# Designing a minibinder for Nocardia UPF0102 protein DMB37_37450

The binder covers a helix of the Nocardia UPF0102 protein DMB37_37450 where leucines lie among arginines, along with nearby loops that carry aromatic side chains. It is a helical minibinder of 74 residues. All structures here are computed, and every effect on binding is a judgement drawn from the modelled interface, not a measurement.

Target sequence: MNPDPTPQTSPDELVVQYLTDEGMKVLARNWRCAYGKISLIAEDAGTTVFIHLRTRASQPFQVPAEAVTFAKQQRLRRLSLLWLAEQDGPWWRVRFDVAAVIVEPGREPEVQYFRAAF

Starting binder: GRLTDDERARAAAMVGEILKFEPHRRSYLQRLMKTMTPAQLRRAIRRVIIEAMEQAARERAEATERNGGRPPPD

The predicted pose of the binder on its target:
């Protein structure tokens, strides 16, 4: 059995481990400005990836784990542009992913990862 | 121009993303790309993004007030 990240790992650390295992390079964690925050920012083969992290129980939701409201999508897009404007590099390719950490009593947390969720 | 070809390509990509949310600024941003250094352009772009975010926040607050204090559905 392959080792899992430790069970004491926080939700954002679980996602960072997932990203690293997928060959992505984490560029920033919990980036914050006066206008909001971005949970994680990473690079994936030349694409800058902005990752929205959420924690949820598996029940009783009827909304898909990857769902992000249009208002939140627009906020994240604007925050990502602000972060990009602070960088001195090419920003031609961006992607918005969702990482849902599923927490159930008595079970190990599970990461569900959704590439290009919006 | 004040930008190298590579800097212009990078600026155009960023401006393209901004114009999805701020289409009325096309002529302004295109003029800035022709007239500004990379550092000046980065500052101007940052200002545009901040203004757009502040305007979006005002519009959200006004919509919530019109909806009896409940945020509108997305």
């Amino acid at each position: 059995m392959n080792p899992d990240p430790t069970p004491q790992t926080s939700p954002d650390e679980l996602v960072v481990q997932y990203l690293t295992d997928e060959g992505m390079k984490v560029l920033a964690r919990n980036w914050r400005c006066a206008y909001g925050k971005i949970s994680l920012i990473a690079e994936d083969a030349g694409t800058t990836v902005f990752i929205h992290l959420r924690t949820r129980a598996s029940q009783p939701f009827q909304v898909p784990a990857e769902a992000v409201t249009f208002a939140k999508q627009q906020r994240l897009r604007r925050l990502s542009l602000l972060w990009l404007a602070e960088q001195d590099g090419p920003w031609w390719r961006v992607r918005f992913d969702v990482a849902a950490v599923i927490v159930e009593p008595g079970r190990e947390p599970e990461v569900q990862y959704f590439r290009a969720a919006f | 121009g004040r930008l190298t070809d590579d800097e212009r390509a990078r600026a155009a990509a960023m401006v393209g993303e901004i114009l999805k949310f701020e289409p009325h600024r096309r002529s302004y941003l295109q003029r800035l790309m022709k007239t500004m250094t990379p550092a000046q352009l980065r500052r101007a772009i940052r200002r545009v993004i901040i203004e757009a975010m502040e305007q979006a926040a005002r519009e959200r607050a006004e919509a919530t007030e019109r909806n009896g204090g409940r945020p509108p559905p997305d």

At the start, binder helix 1 meets target L81, L84, P90 and W91, and binder loop residue F21 rests on target Q74 and R77. Helix 3 covers target Y35 and residues from R78 to D88. Each round alters the best design so far, and its substitutions carry forward only if they improve the prediction.

## Round 1: R42N and M53S

R42N and M53S, both in helix 3, leave predicted binding about the same and are not kept. N42 trades a salt bridge with target D88 for a hydrogen bond to the backbone of target A85. S53 still touches target Y35 but no longer reaches R78 or L79. Neither original side chain seems essential here.

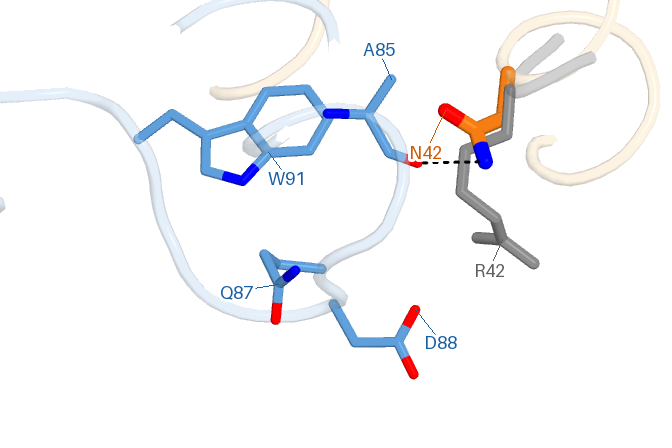
R42N beside target A85, Q87, D88 and W91, with the old side chain gray, the new one orange and target residues blue. Each close-up shows one of several predicted models, with close polar atoms joined by dashes; the discussion ignores those that don't recur across predictions.

## Round 2: F21M and I50V

F21M with I50V is predicted to diminish binding. The loop gives up an aromatic ring that lies against target Q74 and R77, while helix 3 offers a smaller side chain to target Y35 and L82. Poorer packing is plausible, but the variant cannot be placed reliably.

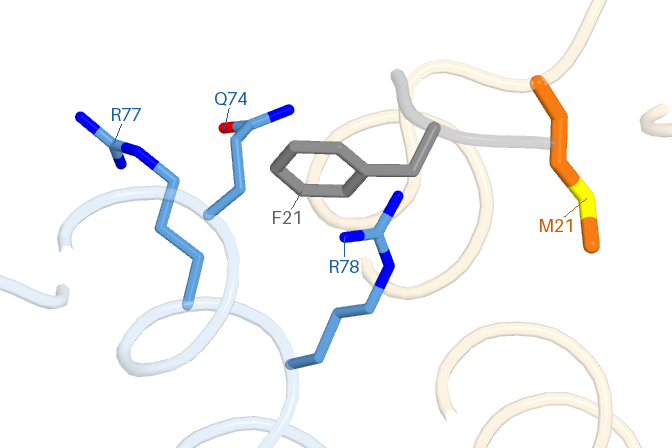
F21M laid onto the earlier design's pose, near target Q74, R77 and R78.

## Round 3: A9F and R46D

A9F and R46D bring a large predicted loss and leave the binder's position uncertain. A9 in helix 1 has no stable partner, whereas R46 in helix 3 leans on target L82. Aspartate lacks arginine's long hydrocarbon stem and may suit that leucine poorly, though either substitution could be responsible.

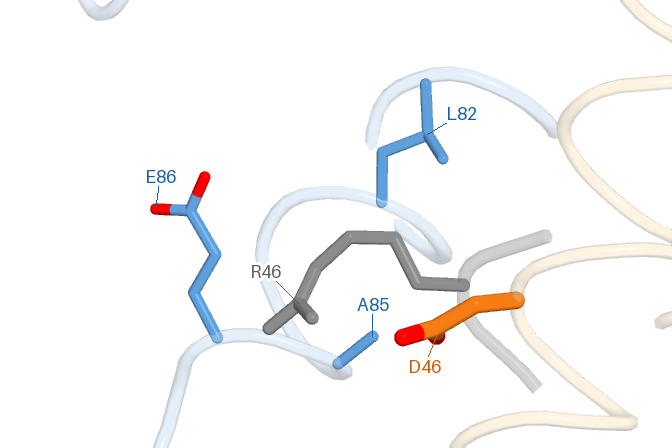
R46D with target L82, A85 and E86.

## Round 4: E17R and D74R

Together, E17R and D74R are expected to enhance affinity greatly, and both carry forward. In helix 1, E17 touches only target L81. R17 keeps that contact, adds target W92 and V94, and hydrogen bonds to the backbone of W91 and W92, as its long reach and donor groups allow.

At the binder's tail, position 74 goes from glancing contact to nothing steady. R17 is therefore the likelier contributor, although it is not tested alone.

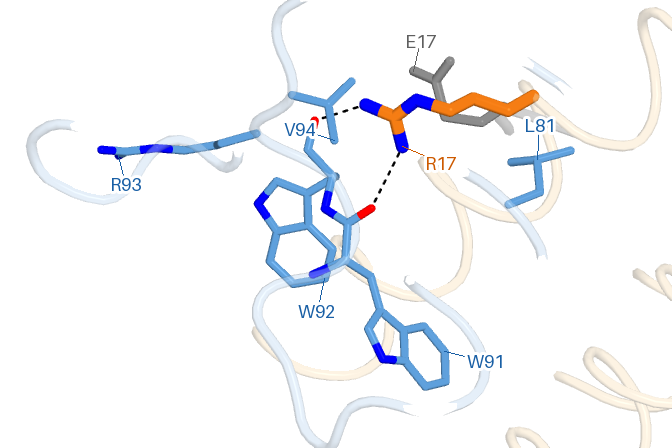
E17R among target L81, W91, W92, R93 and V94.

## Round 5: M14W and R42M

Combining M14W with R42M is predicted to diminish binding sharply. M14 in helix 1 sits against target L84 and W91, where tryptophan may be too bulky. Methionine at 42 cannot replace arginine's salt bridge to target D88. No dependable model of the complex emerges to distinguish these explanations.

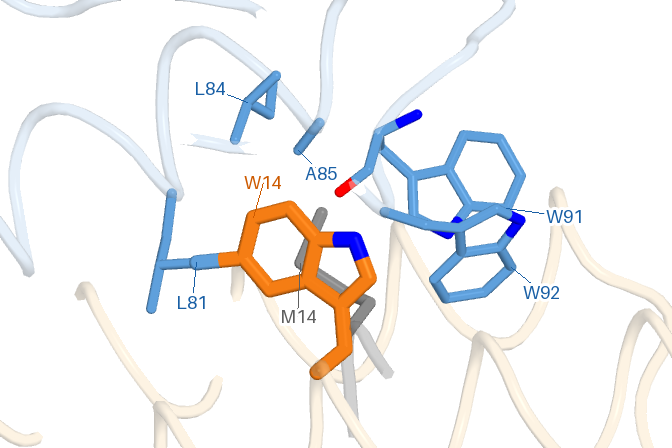
M14W near target L81, L84, A85, W91 and W92.

## Round 6: D6I and R10I

For D6I and R10I in helix 1, the result is a large predicted loss. D6 makes no lasting contact, while R10 lies on target W92, and the variant's placement is unresolved. Replacing two charged residues with branched hydrophobic ones may disturb that contact or the helix itself.

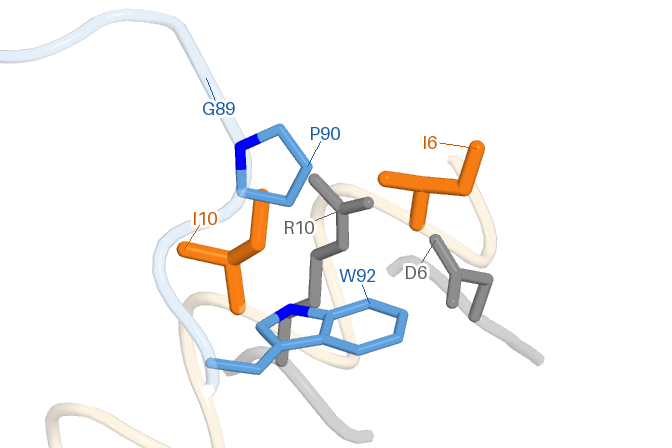
R10I and D6I with target G89, P90 and W92.

## Round 7: A11W and R17L

A11W plus R17L is expected to reduce affinity. In helix 1, W11 makes fuller contact with target W91 than alanine does. L17 retains target L81 and V94 but loses W92 and the backbone hydrogen bonds, which a leucine side chain cannot donate. Added contacts here and in helix 3 apparently fail to compensate.

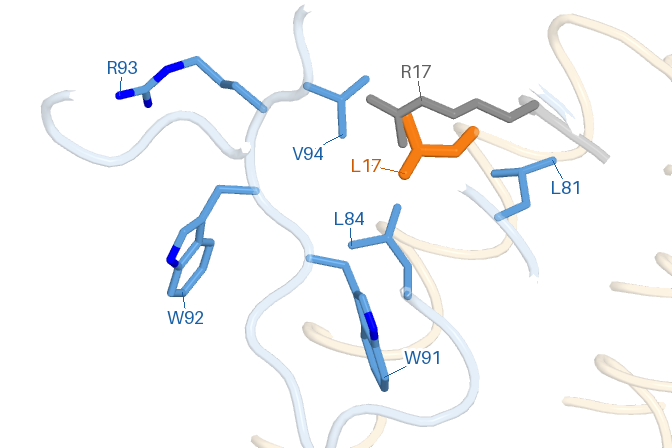
R17L beside target L81, L84, W91, W92, R93 and V94.

## Round 8: R10L and F21L

R10L and F21L give a large predicted loss, with no trustworthy bound arrangement. Before the change, R10 touches target W92, and F21 spans target Q74, R77, R78 and L81. Leucine offers neither arginine's reach nor phenylalanine's flat face, so either patch could suffer.

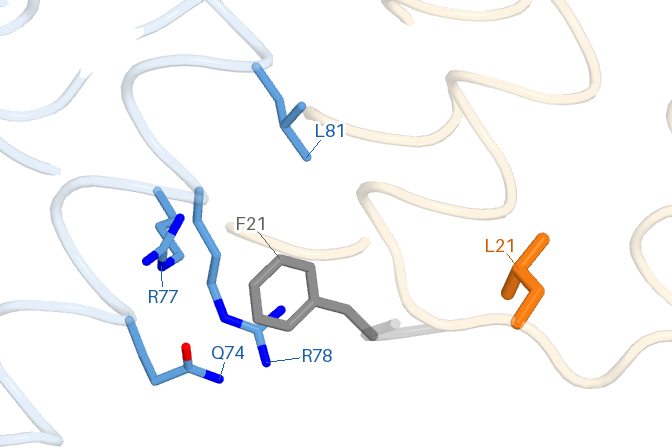
F21L overlaid on the earlier design's pose, with target Q74, R77, R78 and L81.

## Round 9: M14E and M53F

M14E and M53F are predicted to boost binding, and both join the best design so far. Position 14 leaves target L84 and W91 for W92 and R93, and hydrogen bonds to the backbone of target V94. F53 keeps methionine's contacts with target Y35, L79 and L82 and adds R78. A polar group by the strand and a broad ring on the helix could both help.

The binder also shifts. R17 loses its packing against target L81 and V94 and its bond to W92, forming a backbone hydrogen bond with target R77 instead. Binder I18 moves onto target R77 and L81.

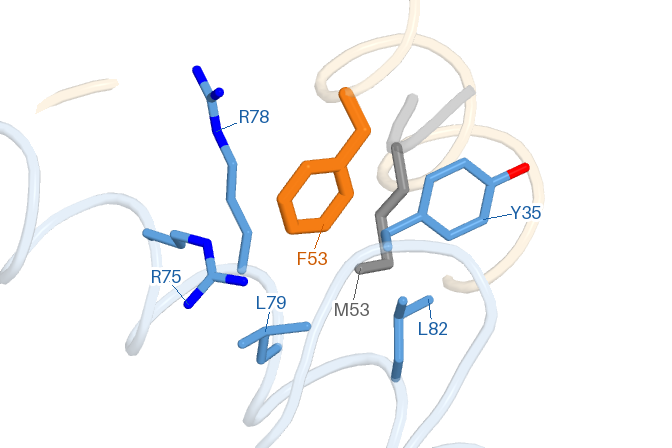
M53F among target Y35, R75, R78, L79 and L82.

## Round 10: I45V and R46M

I45V and R46M in helix 3 produce a predicted loss. V45 meets the same target residues as isoleucine, L81, A85 and W91, and position 46 still only grazes target L82 and A85. These unchanged contacts do not explain the result.

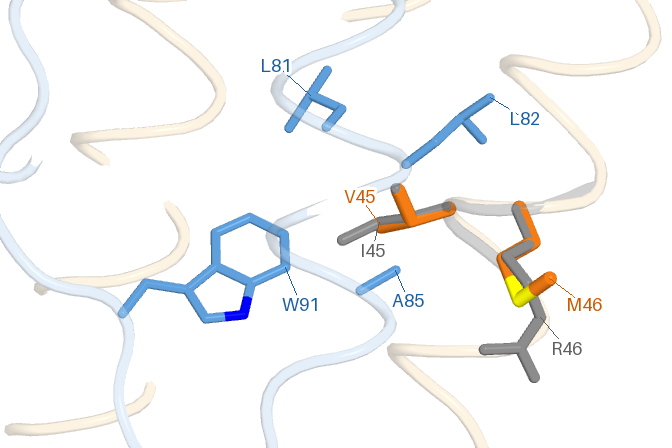
I45V and R46M with target L81, L82, A85 and W91.

## Round 11: F21H and I49T

With F21H and I49T, expected affinity is essentially unchanged, so neither is kept. H21 preserves the contact that F21 now makes with target F70. In helix 3, T49 matches isoleucine's contacts with target R78, L81 and L82. Both sites appear to tolerate some polarity.

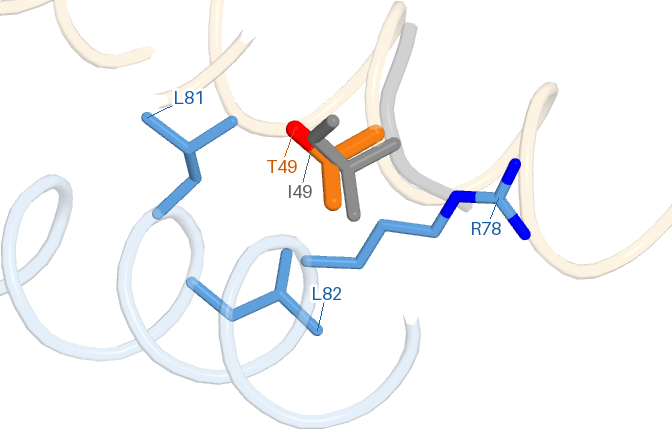
I49T beside target R78, L81 and L82.

## Round 12: A11Y and I49E

A11Y and I49E are expected to reduce affinity severely, and the variant has no well-defined position. Tyrosine may crowd target W91, which A11 touches. Glutamate at 49 would bring a charge against target L81 and L82, a probable penalty despite the nearby target R78.

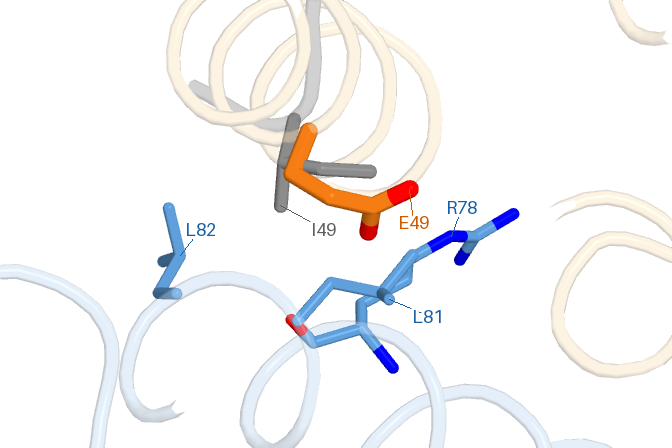
I49E near target R78, L81 and L82.

## Round 13: R17W and F53W

Introducing R17W and F53W leads to a large predicted loss. R17 has a backbone hydrogen bond with target R77, and F53 fits among target Y35, R78, L79 and L82. Tryptophan may be too wide at either site, but the new geometry is too uncertain to tell.

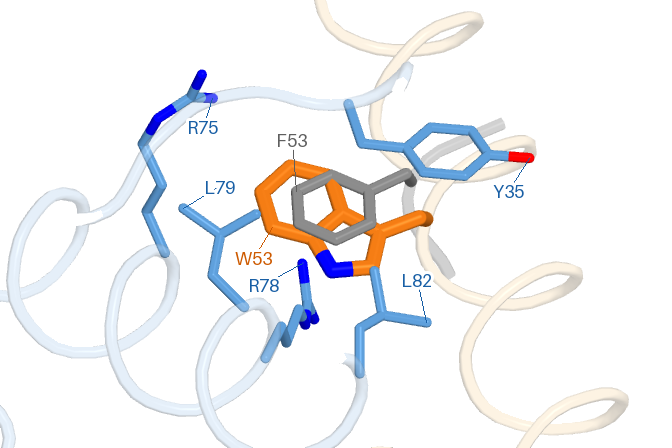
F53W with target Y35, R75, R78, L79 and L82.

## Round 14: E7D and F21L

E7D with F21L is predicted to diminish binding greatly. Position 7 in helix 1 has no steady partner either way, while L21 loses the ring contact with target F70. Binder V15 gains target L81, but the hydrogen bonds from E14 to target V94 and from R17 to target R77 disappear. The loop contact may help seat helix 1, though E7D could also contribute.

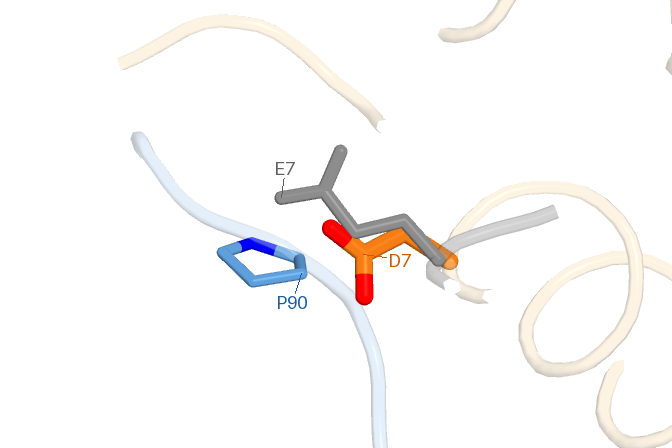
E7D and target P90.

## Round 15: R42A and R46V

R42A and R46V cause a steep predicted loss, with no credible placement on the target. R42 touches target A85, and R46 only brushes target L82 and A85. Such modest contacts hardly account for the effect, which might instead reflect altered charge or a less stable helix 3.

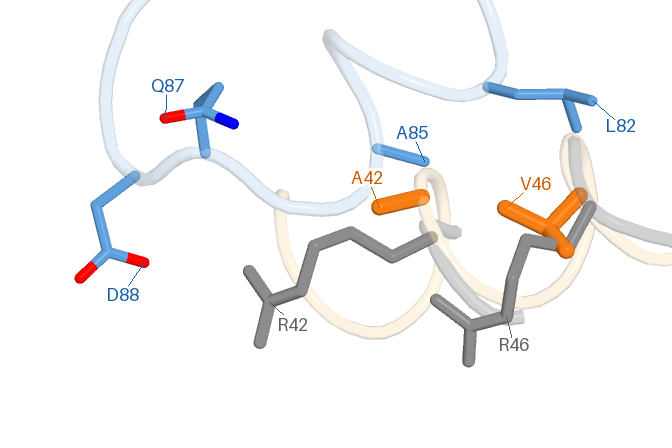
R42A and R46V beside target L82, A85, Q87 and D88.

## Round 16: M36K and I49A

M36K and I49A yield a predicted gain, and both carry forward. Loop position 36 has no stable target contact before or after. A49 keeps target L81 and L82 but releases R78.

Elsewhere, binder E14, V15 and F21 gain packing against target V94, L81 and Q74, respectively. Binder A11 leaves target W91, and binder R25 is no longer near the like charge of target R78. The smaller alanine may let the helices settle better, although its effect cannot be separated from that of K36.

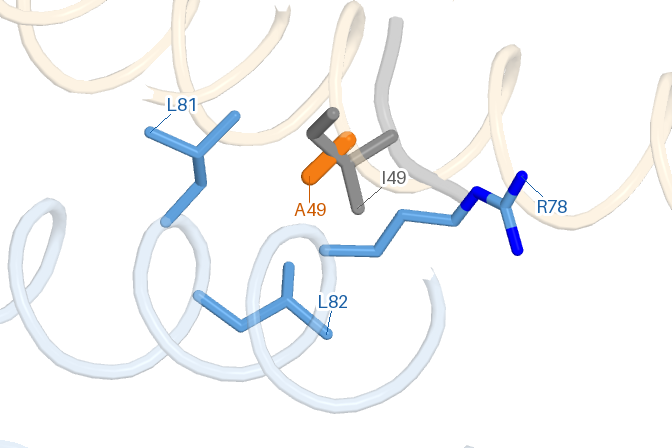
I49A with target R78, L81 and L82.

## Round 17: R10D and F21Q

R10D and F21Q make little difference to predicted binding and are not retained. Position 10 goes from no steady contact to skimming target P90. Q21 loses target Q74 but stays on F70, suggesting that this contact does not strictly require a ring.

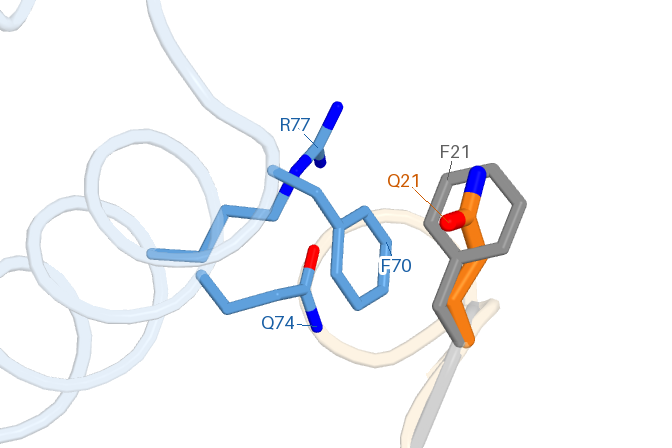
F21Q near target F70, Q74 and R77.

## Round 18: K20Q and F21H

After K20Q and F21H in the loop, expected affinity holds level, and the best design so far stands. Q20 rests against target R77, where lysine brings two positive charges together. H21 preserves the contacts with target F70 and Q74. Relieving the apparent repulsion brings no net benefit in this pairing.

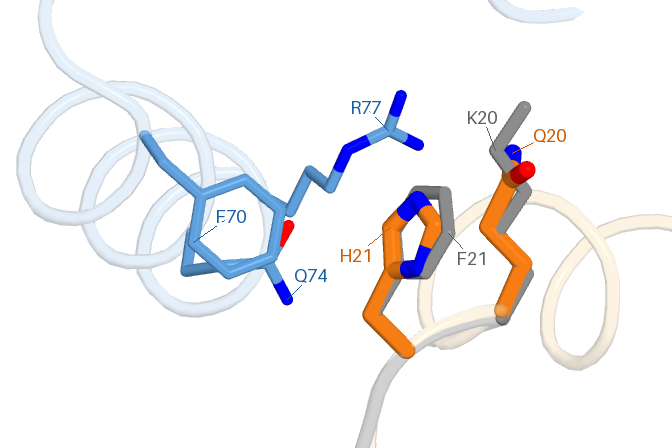
F21H and K20Q with target F70, Q74 and R77.

## Round 19: E22A and I50N

E22A and I50N are predicted to leave binding much as it is, and neither is adopted. A22 forfeits the loop's salt bridge to target R78, and binder F21 loses target Q74. N50 swaps packing against target Y35 for a hydrogen bond to it, which may offset those losses.

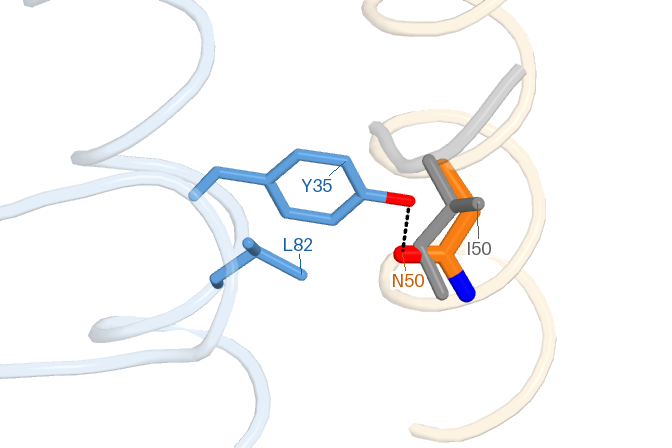
I50N beside target Y35 and L82.

## The final design

The best design overall comes from round 16 and carries M14E, E17R, M36K, I49A, M53F and D74R. It shows a large predicted gain over the start, and its interface is modelled with confidence.

Final binder: GRLTDDERARAAAEVGRILKFEPHRRSYLQRLMKTKTPAQLRRAIRRVAIEAFEQAARERAEATERNGGRPPPR

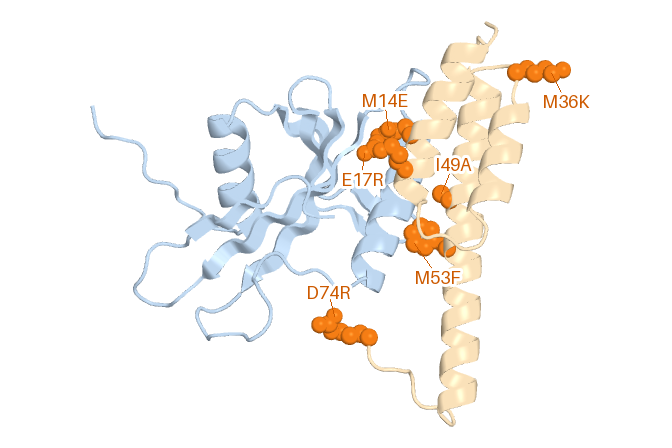
The whole final complex, with the target pale blue, the binder pale orange and side chains that differ from the start as orange spheres.

## What this target wants from a binder

The predictions favor hydrophobic cover for target L81 and L82, supplied by binder V15, I18, L19, I45, A49 and F53. Phenylalanine at 53 also reaches target Y35, R78 and L79, while position 49 suits a small, uncharged side chain. Beside this patch, the favored design hydrogen bonds to the backbone of target V94 through glutamate at 14 and keeps arginine at 17.

Binder position 21 appears to need a side chain that stays on target F70, as phenylalanine, histidine and glutamine do. Positions 20, 22 and 50 look more permissive.

The predictions disfavor variants with tryptophan at 14, 17 or 53, large aromatics at 11, leucine at 21, glutamate at 49 or a replacement for R46. Because the substitutions come in pairs, each of these preferences remains an inference.